The target is a DUF2505 domain-containing protein from Mycolicibacterium confluentis.

Target sequence: MESAASIEQIYGAFATRDYWLARIAEFGGTARLEKFAVDSNGLVLTVVANDLRPEGLPRPVAKIFPREWRVVQEETWSPVNGSEFRGRISTVSHGAPGGGSGTAVVVPTPDGSRMKCKATVEFKVPLIGGQIENLMGRSLIQSISILQDFTTSWIADNF

Starting minibinder: MSELSAIVQQAMIDGLKIAAFKKKSKELGIKRVTVEYDSLTKIADIEIENSKGEIYKLKAKLKSN

The predicted pose of the binder on its target:
């Protein structure tokens, strides 16, 4: 089922500081909203800093995980222009190698809206690991789905 | 944090977790992960490049409730 929220409702949520704070409180752990701005044209800028040292890692993993891993993510979201709006993300990592970037477009559907995303994460030094196809696929889709459900619920509760 | 940030953050976390779990393995490391996601179909097309430059592709879809 696609999102029941219109593209105007989704943009409206992204242009609302309290949306980002509620999302961080629900899912962000140590994340902090370091900047939120909407300029005179409706361009949204957010900066979120997060300490990504996972808690609850199994002890063998926790012993070799980076002792400090802080990530700063910058996002911009354009105003609705005709029949769409667009987003960009840039991510800088401290304590572990790597970074990420991505884009999104949000378009209307007959029953609401549709978001299409493309994102790339690069690791500047090779990570030691195995075949990961099923492990990463399930984890990524669950995270995306949970956040989309949260956004739809927040819109329903606040609009 | 948007769906974009969730994709990037989760890919970074998962890559490091996998590397840490399998540090004694002879398996190759991860160089790059690319994800394309469509909220209509709820399918993520995932492309993983290892340290030798080999490309592995997969699709992930959220199972029904």
């Amino acid at each position: 089922m696609e999102s029941a929220a219109s593209i105007e409702q989704i943009y409206g949520a992204f242009a609302t500081r309290d949306y980002w704070l509620a999302r961080i409180a629900e899912f962000g752990g140590t994340a902090r909203l370091e900047k939120f701005a909407v300029d005179s044209n409706g361009l949204v800028l957010t900066v979120v800093a997060n300490d990504l040292r996972p808690e609850g890692l199994p002890r063998p993993v926790a012993k070799i995980f980076p002792r400090e891993w802080r990530v700063v993510q910058e996002e911009t979201w354009s105003p609705v222009n005709g029949s769409e709006f667009r987003g960009r993300i840039s991510t800088v990592s401290h304590g572990a190698p790597g970074g990420g970037s991505g884009t999104a477009v949000v378009v209307p559907t007959p029953d609401g809206s549709r978001m299409k995303c493309k994102a790339t994460v690069e690791f500047k030094v090779p990570l030691i690991g195995g075949q990961i196809e099923n492990l990463m696929g399930r984890s990524l889709i669950q995270s995306i789905s949970i956040l989309q459900d949260f956004t739809t619920s927040w819109i329903a509760d606040n609009f | 944090m948007s769906e974009l940030s969730a994709i990037v953050q989760q890919a970074m976390i998962d890559g490091l977790k996998i590397a840490a779990f399998k540090k004694k393995s002879k398996e190759l490391g991860i160089k790059r992960v690319t994800v394309e996601y469509d909220s209509l179909t709820k399918i993520a097309d995932i492309e993983i490049e290892n340290s030798k430059g080999e490309i592995y592709k997969l699709k992930a879809k959220l199972k029904s409730n």

All structures and effects of sequence changes here are computed predictions, not measurements.

## Variant 1: K22N, A44L

Problem: The binder's loop residue K22 grazes target I128–G130, and its strand residue A44 grazes target I141. Assume K22N and A44L are introduced. Is binding predicted to drop?

Solution: No, it's predicted to rise, making this the reference for further swaps. N22 settles against target G129 and L44 against I141. Leucine may fill hydrophobic space that alanine leaves open, though either swap could be responsible.

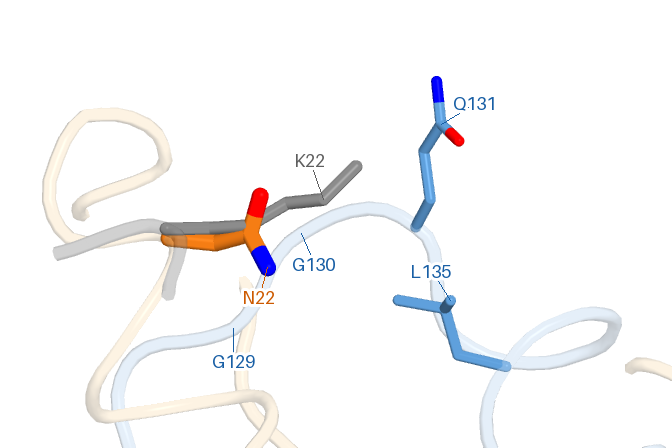
K22N near target G129 and G130, with the old side chain gray, the new one orange and target residues blue. Here and below, any dashes link polar atoms that lie close in one sampled model; the text goes by what most predictions agree on, which may be fewer bonds.

## Variant 2: M12Q, L28F

Problem: On the binder's helix, M12 touches target T91, S93, G98, G99 and V121. Loop residue L28 shares a backbone hydrogen bond with target G129. Is M12Q with L28F an improvement?

Solution: No, it's predicted to be on par, so the reference stays. Q12 touches target W69 and V121, while F28 keeps the backbone bond, which needs no particular side chain.

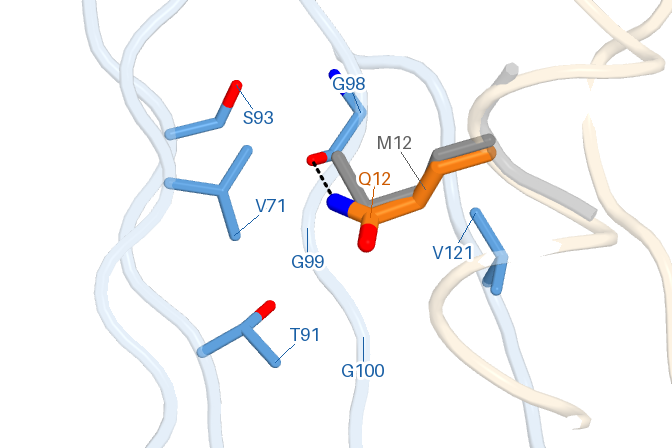
M12Q near target T91, S93 and V121.

## Variant 3: M12L, I18N

Problem: M12 sits against target T91 and V121, while helix residue I18 touches target I132, L135 and M136. How would M12L and I18N change engagement?

Solution: They strengthen predicted engagement, and both are kept. L12 reaches target W69 and F123, while N18 retains only I132. Leucine's fit against those aromatic rings may outweigh the lost packing.

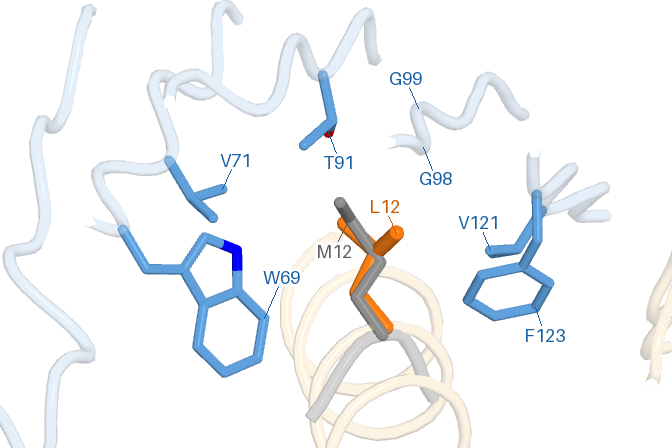
M12L near target W69, V121 and F123.

## Variant 4: I7Y, S51L

Problem: Helix residue I7 rests on target L140 and I144, while loop residue S51 has no steady partner. With I7Y and S51L, is binding predicted to drop?

Solution: Yes, a steep drop is predicted, and neither is kept. The binder shifts, with Y7 meeting target F27, S143 and L147, and L51 meeting P126. Tyrosine is probably too bulky for isoleucine's space.

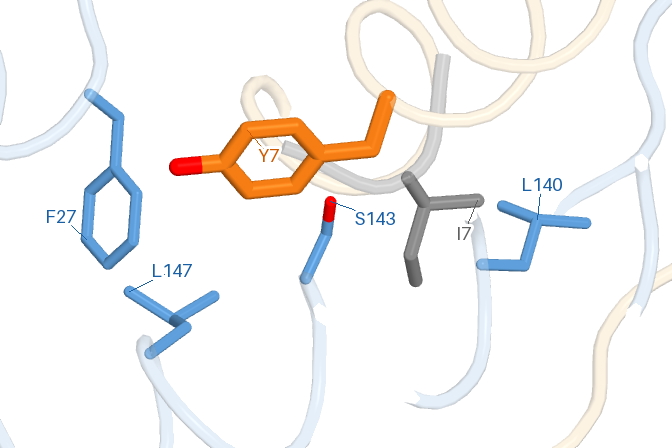
I7Y near target F27, L140 and L147, with the old binder overlaid on the new pose.

## Variant 5: L16Y, Y56K

Problem: Helix residue L16 touches target W69 and A96, and strand residue Y56 brushes target E133. Does L16Y with Y56K improve on the reference?

Solution: Yes, it's a predicted improvement, and both carry forward. Y16 adds target F123 and L127 and hydrogen-bonds to the P97 backbone. K56 forms a salt bridge with target E133. Either new polar link could help.

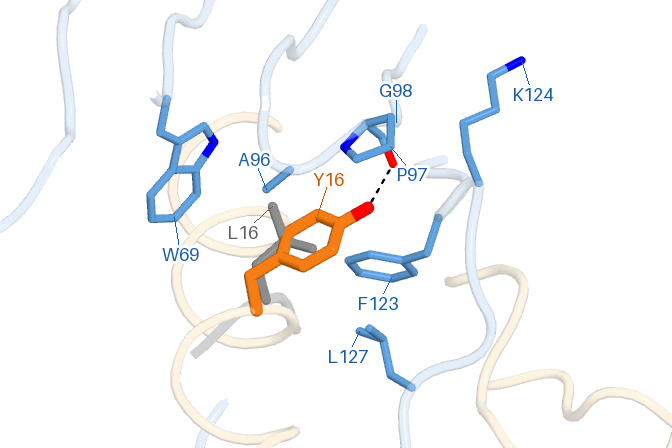
L16Y near target W69, P97 and F123.

## Variant 6: M1I, E3K

Problem: The binder's terminal M1 touches target W20, R23 and I24. Helix residue E3 contacts target M115 and L147 and hydrogen-bonds to Q148. How would M1I and E3K change engagement?

Solution: They weaken predicted engagement, so the reference holds. I1 moves to target I10, F14 and M115, and K3 bonds to the target's L147 backbone. Leaving the R23 patch or reversing the charge may be the cost.

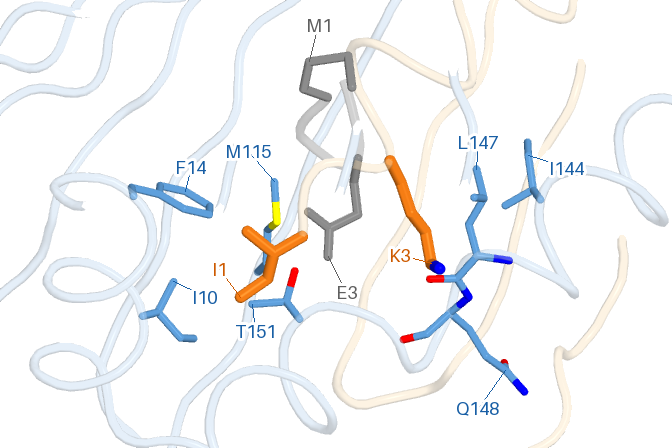
M1I and E3K near target F14, M115 and Q148, with the old binder overlaid on the new pose.

## Variant 7: A6V, Q9V

Problem: On the helix, A6 skims target L140 and L147, and Q9 hydrogen-bonds to target Q73. Assume A6V and Q9V are introduced. Is binding predicted to drop?

Solution: No, it's predicted to rise, giving a new reference. V6 nestles against target F27, S143 and I144, and V9 against L52. Compact hydrophobic packing seems to repay the lost hydrogen bond.

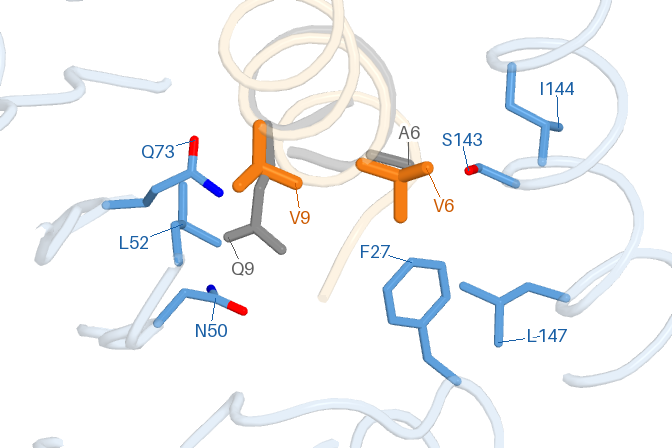
A6V and Q9V near target F27, L52 and I144.

## Variant 8: I13E, L44I

Problem: Helix residue I13 touches target L52, and strand residue L44 covers target L140, I141 and I144. Is I13E with L44I an improvement?

Solution: No, it's predicted to be on par, and neither is adopted. E13 hardly reaches the target, while I44 keeps target I141 and I144. The lost contacts appear dispensable.

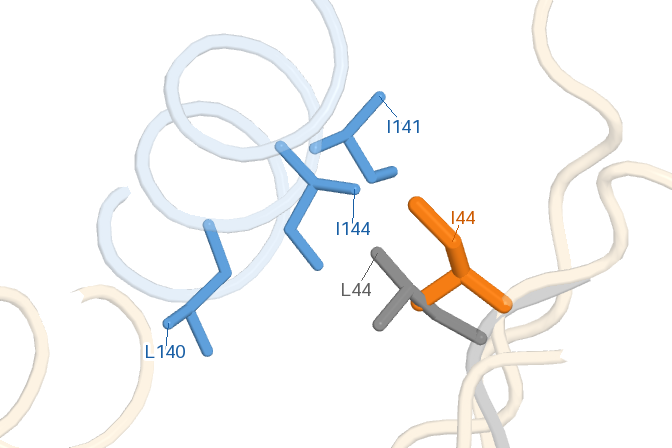
L44I near target L140, I141 and I144.

## Variant 9: V6E, D14Q

Problem: V6 contacts target F27, S143 and I144. Further along the helix, D14 touches target L135 and M136 and hydrogen-bonds to S139. How would V6E and D14Q change engagement?

Solution: They weaken it in the prediction and are dropped. E6 hydrogen-bonds to target S143 but leaves F27 and I144, while Q14 touches target S139 without the bond. Either loss could matter.

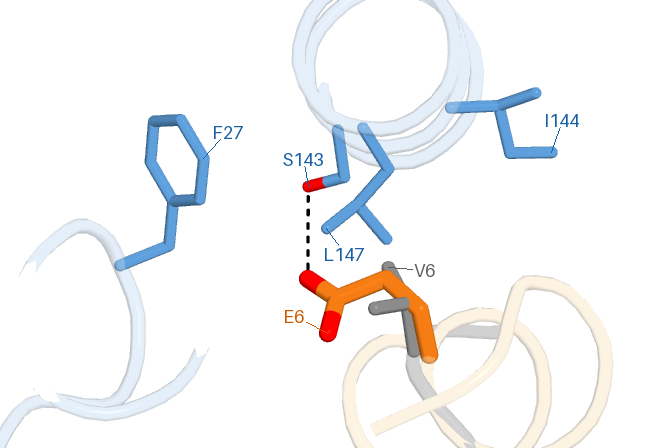
V6E near target F27, S143 and I144.

## Variant 10: A20I, L40S

Problem: Helix residue A20 lies against target I64 and F65, and loop residue L40 against target R114. With A20I and L40S, is binding predicted to drop?

Solution: Yes, it's predicted to drop, so the reference stays. Yet I20 adds target V61, and S40 hydrogen-bonds to target M1 and R114. These local gains don't explain the result, though binder E3 loses its salt bridge to target R23.

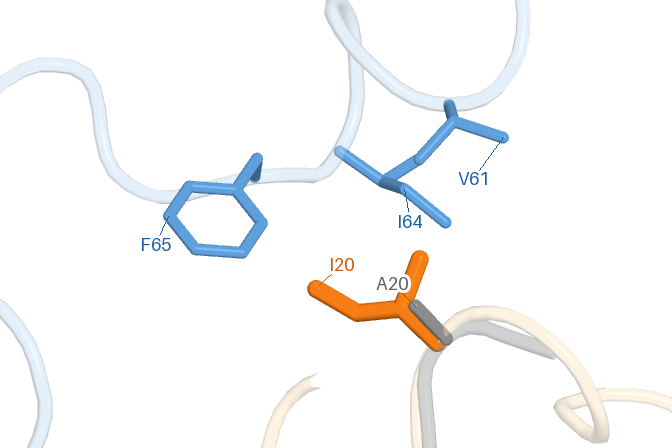
A20I near target V61, I64 and F65.

## Variant 11: I30L, E36Q

Problem: Loop residue I30 touches target F123 and I132, and strand residue E36 forms a salt bridge with target K118. Does I30L with E36Q beat the reference?

Solution: No, the prediction is level, and neither is kept. L30 trades target I132 for a backbone bond to L127. Q36 still leans on target K118, suggesting the charge pair isn't essential.

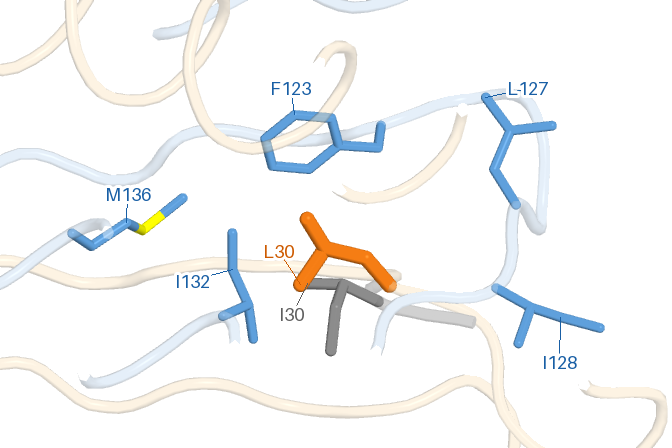
I30L near target F123, L127 and I132.

## Variant 12: Y16R, N22K

Problem: Y16 sits among target F65, W69, A96, P97 and V125, while N22 now only grazes target G129 and G130. How would Y16R and N22K change engagement?

Solution: They weaken predicted engagement and are discarded. R16 touches target F65, P66 and W69 but lacks the bond to P97, and K22 finds no steady partner. Tyrosine's ring and hydroxyl probably suit this nonpolar pocket better.

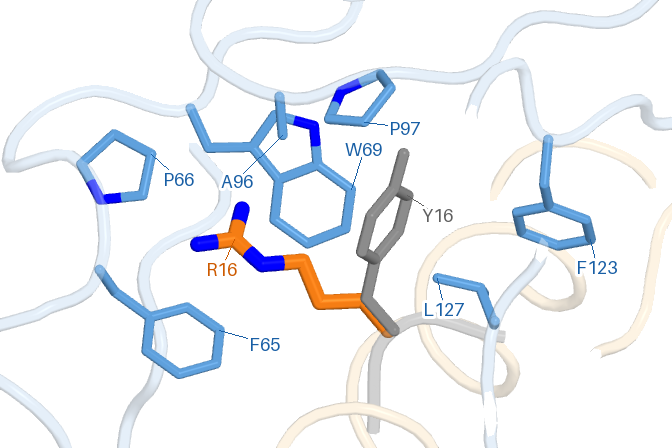
Y16R near target F65, W69 and P97.

## Variant 13: G29D, A60G

Problem: Loop residue G29 brushes target L127–G129, and strand residue A60 touches target I141. Assume G29D and A60G are introduced. Is binding predicted to drop?

Solution: Yes, a drop is predicted, and the reference stands. D29 meets target P126, while G60 nearly loses I141. The binder's loop may need glycine's flexibility, or alanine's methyl may be missed.

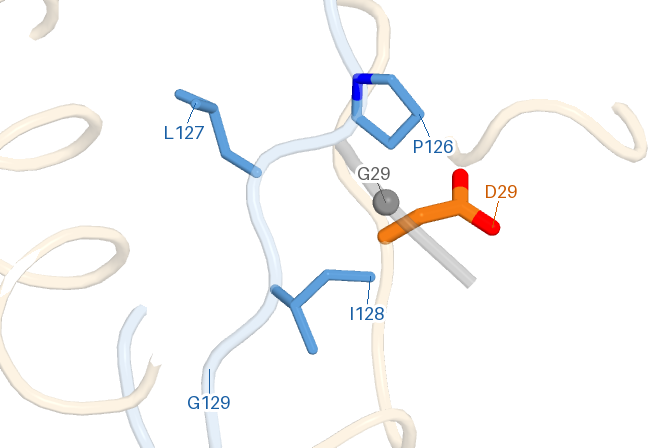
G29D near target P126–G129.

## Variant 14: V6H, S25F

Problem: V6 rests on target F27, S143 and I144, while loop residue S25 skims target G129 and G130. Is V6H with S25F an improvement?

Solution: No, it's a predicted step backward, and neither stays. H6 bonds to target S143 and touches L147 but leaves F27 and I144. F25 only grazes target I128. Histidine likely fits valine's niche poorly.

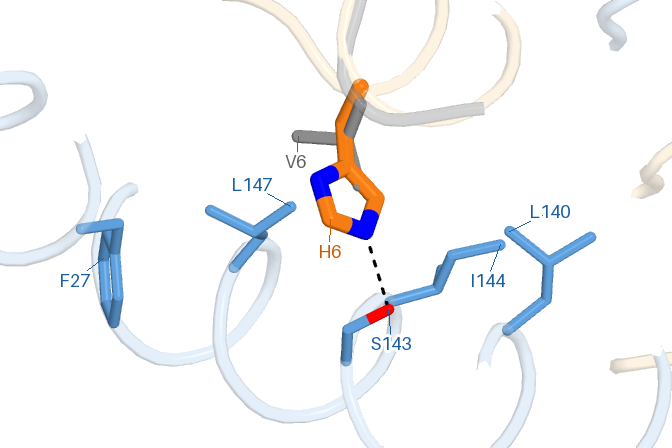
V6H near target F27, S143 and L147.

## Variant 15: A60G, N65P

Problem: A60 touches target I141, and the binder's last residue, N65, brushes target Q148 and D149. How would A60G and N65P change engagement?

Solution: They leave predicted engagement about unchanged, so the reference remains. Both new residues make only glancing contact. Tolerance of A60G here points to G29D as the likelier problem in variant 13.

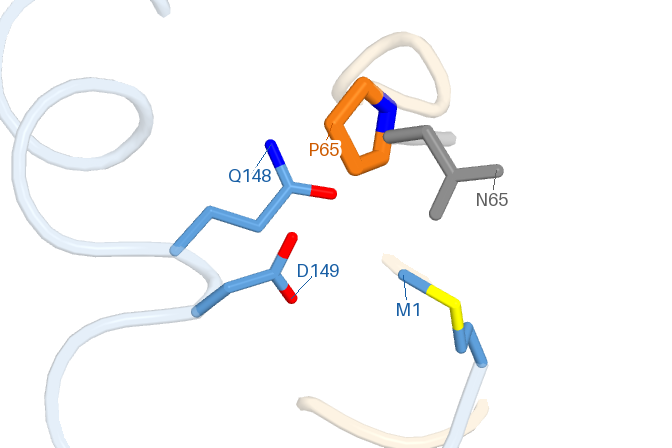
N65P near target Q148 and D149.

## Variant 16: N18M, V35E

Problem: N18 touches target I132. Strand residue V35 pairs with the backbone of target A119 and rests on L140. With N18M and V35E, is binding predicted to drop?

Solution: Yes, it's predicted to fall sharply, and both are dropped. M18 moves to target L135 and M136. E35 keeps the backbone bond but loses target L140. Burying a charge beside that leucine is a plausible cause, though neither swap is tested alone.

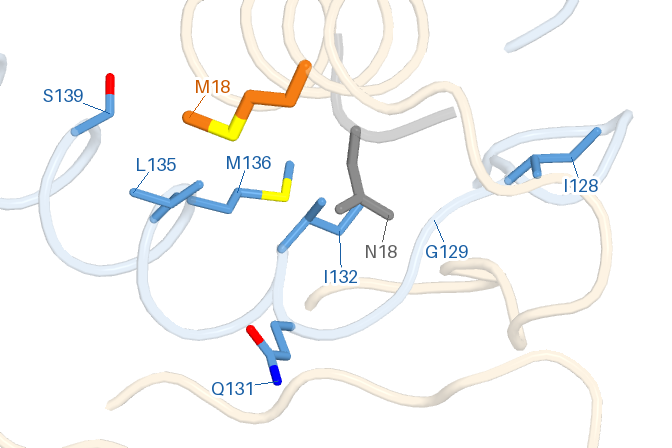
N18M near target I132, L135 and M136.

## Variant 17: V6M, S25F

Problem: V6 touches target F27, S143 and I144, and S25 hardly reaches the target. Does V6M with S25F improve on the reference?

Solution: No, it's a large predicted step backward. M6 keeps target F27 and S143 but trades I144 for L147, and F25 again grazes target I128. Only position 6 differs from variant 14, so hydrophobicity alone seems insufficient there, and shape probably matters.

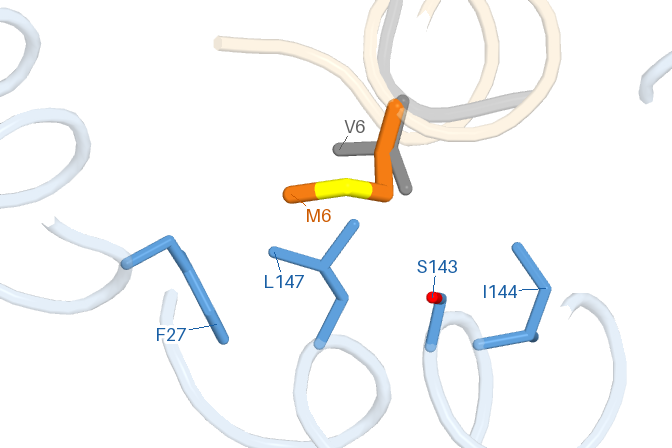
V6M near target F27, I144 and L147.

## What this target wants

The best design is variant 7, predicted to bind far better than the start. It carries A6V, Q9V, M12L, L16Y, I18N, K22N, A44L and Y56K.

Final sequence: MSELSVIVVQALIDGYKNAAFNKKSKELGIKRVTVEYDSLTKILDIEIENSKGEIKKLKAKLKSN

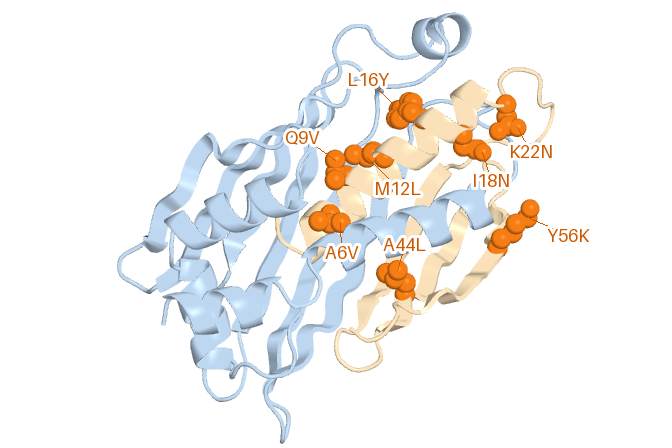
The final complex, with the target pale blue, the binder pale orange and changed side chains as orange spheres.

The predictions favor a binder whose residues 31–39 pair backbone to backbone with target M115–F123, alongside a largely hydrophobic helix face. That face uses L4, I7 and V8, compact valines at 6 and 9, leucine at 12, and tyrosine at 16 to reach the target's P97 backbone. Polar Q10 and D14 hydrogen-bond to target S139.

On the binder's strands, the predictions favor aliphatic side chains at 35 and 44 against the target's L140–I144 patch, and lysine at 56 opposite target E133.

They disfavor larger side chains at binder positions 6 and 7, charge at 16 or 35, and aspartate at 29. Because the swaps come in pairs, these single-position preferences remain inferences.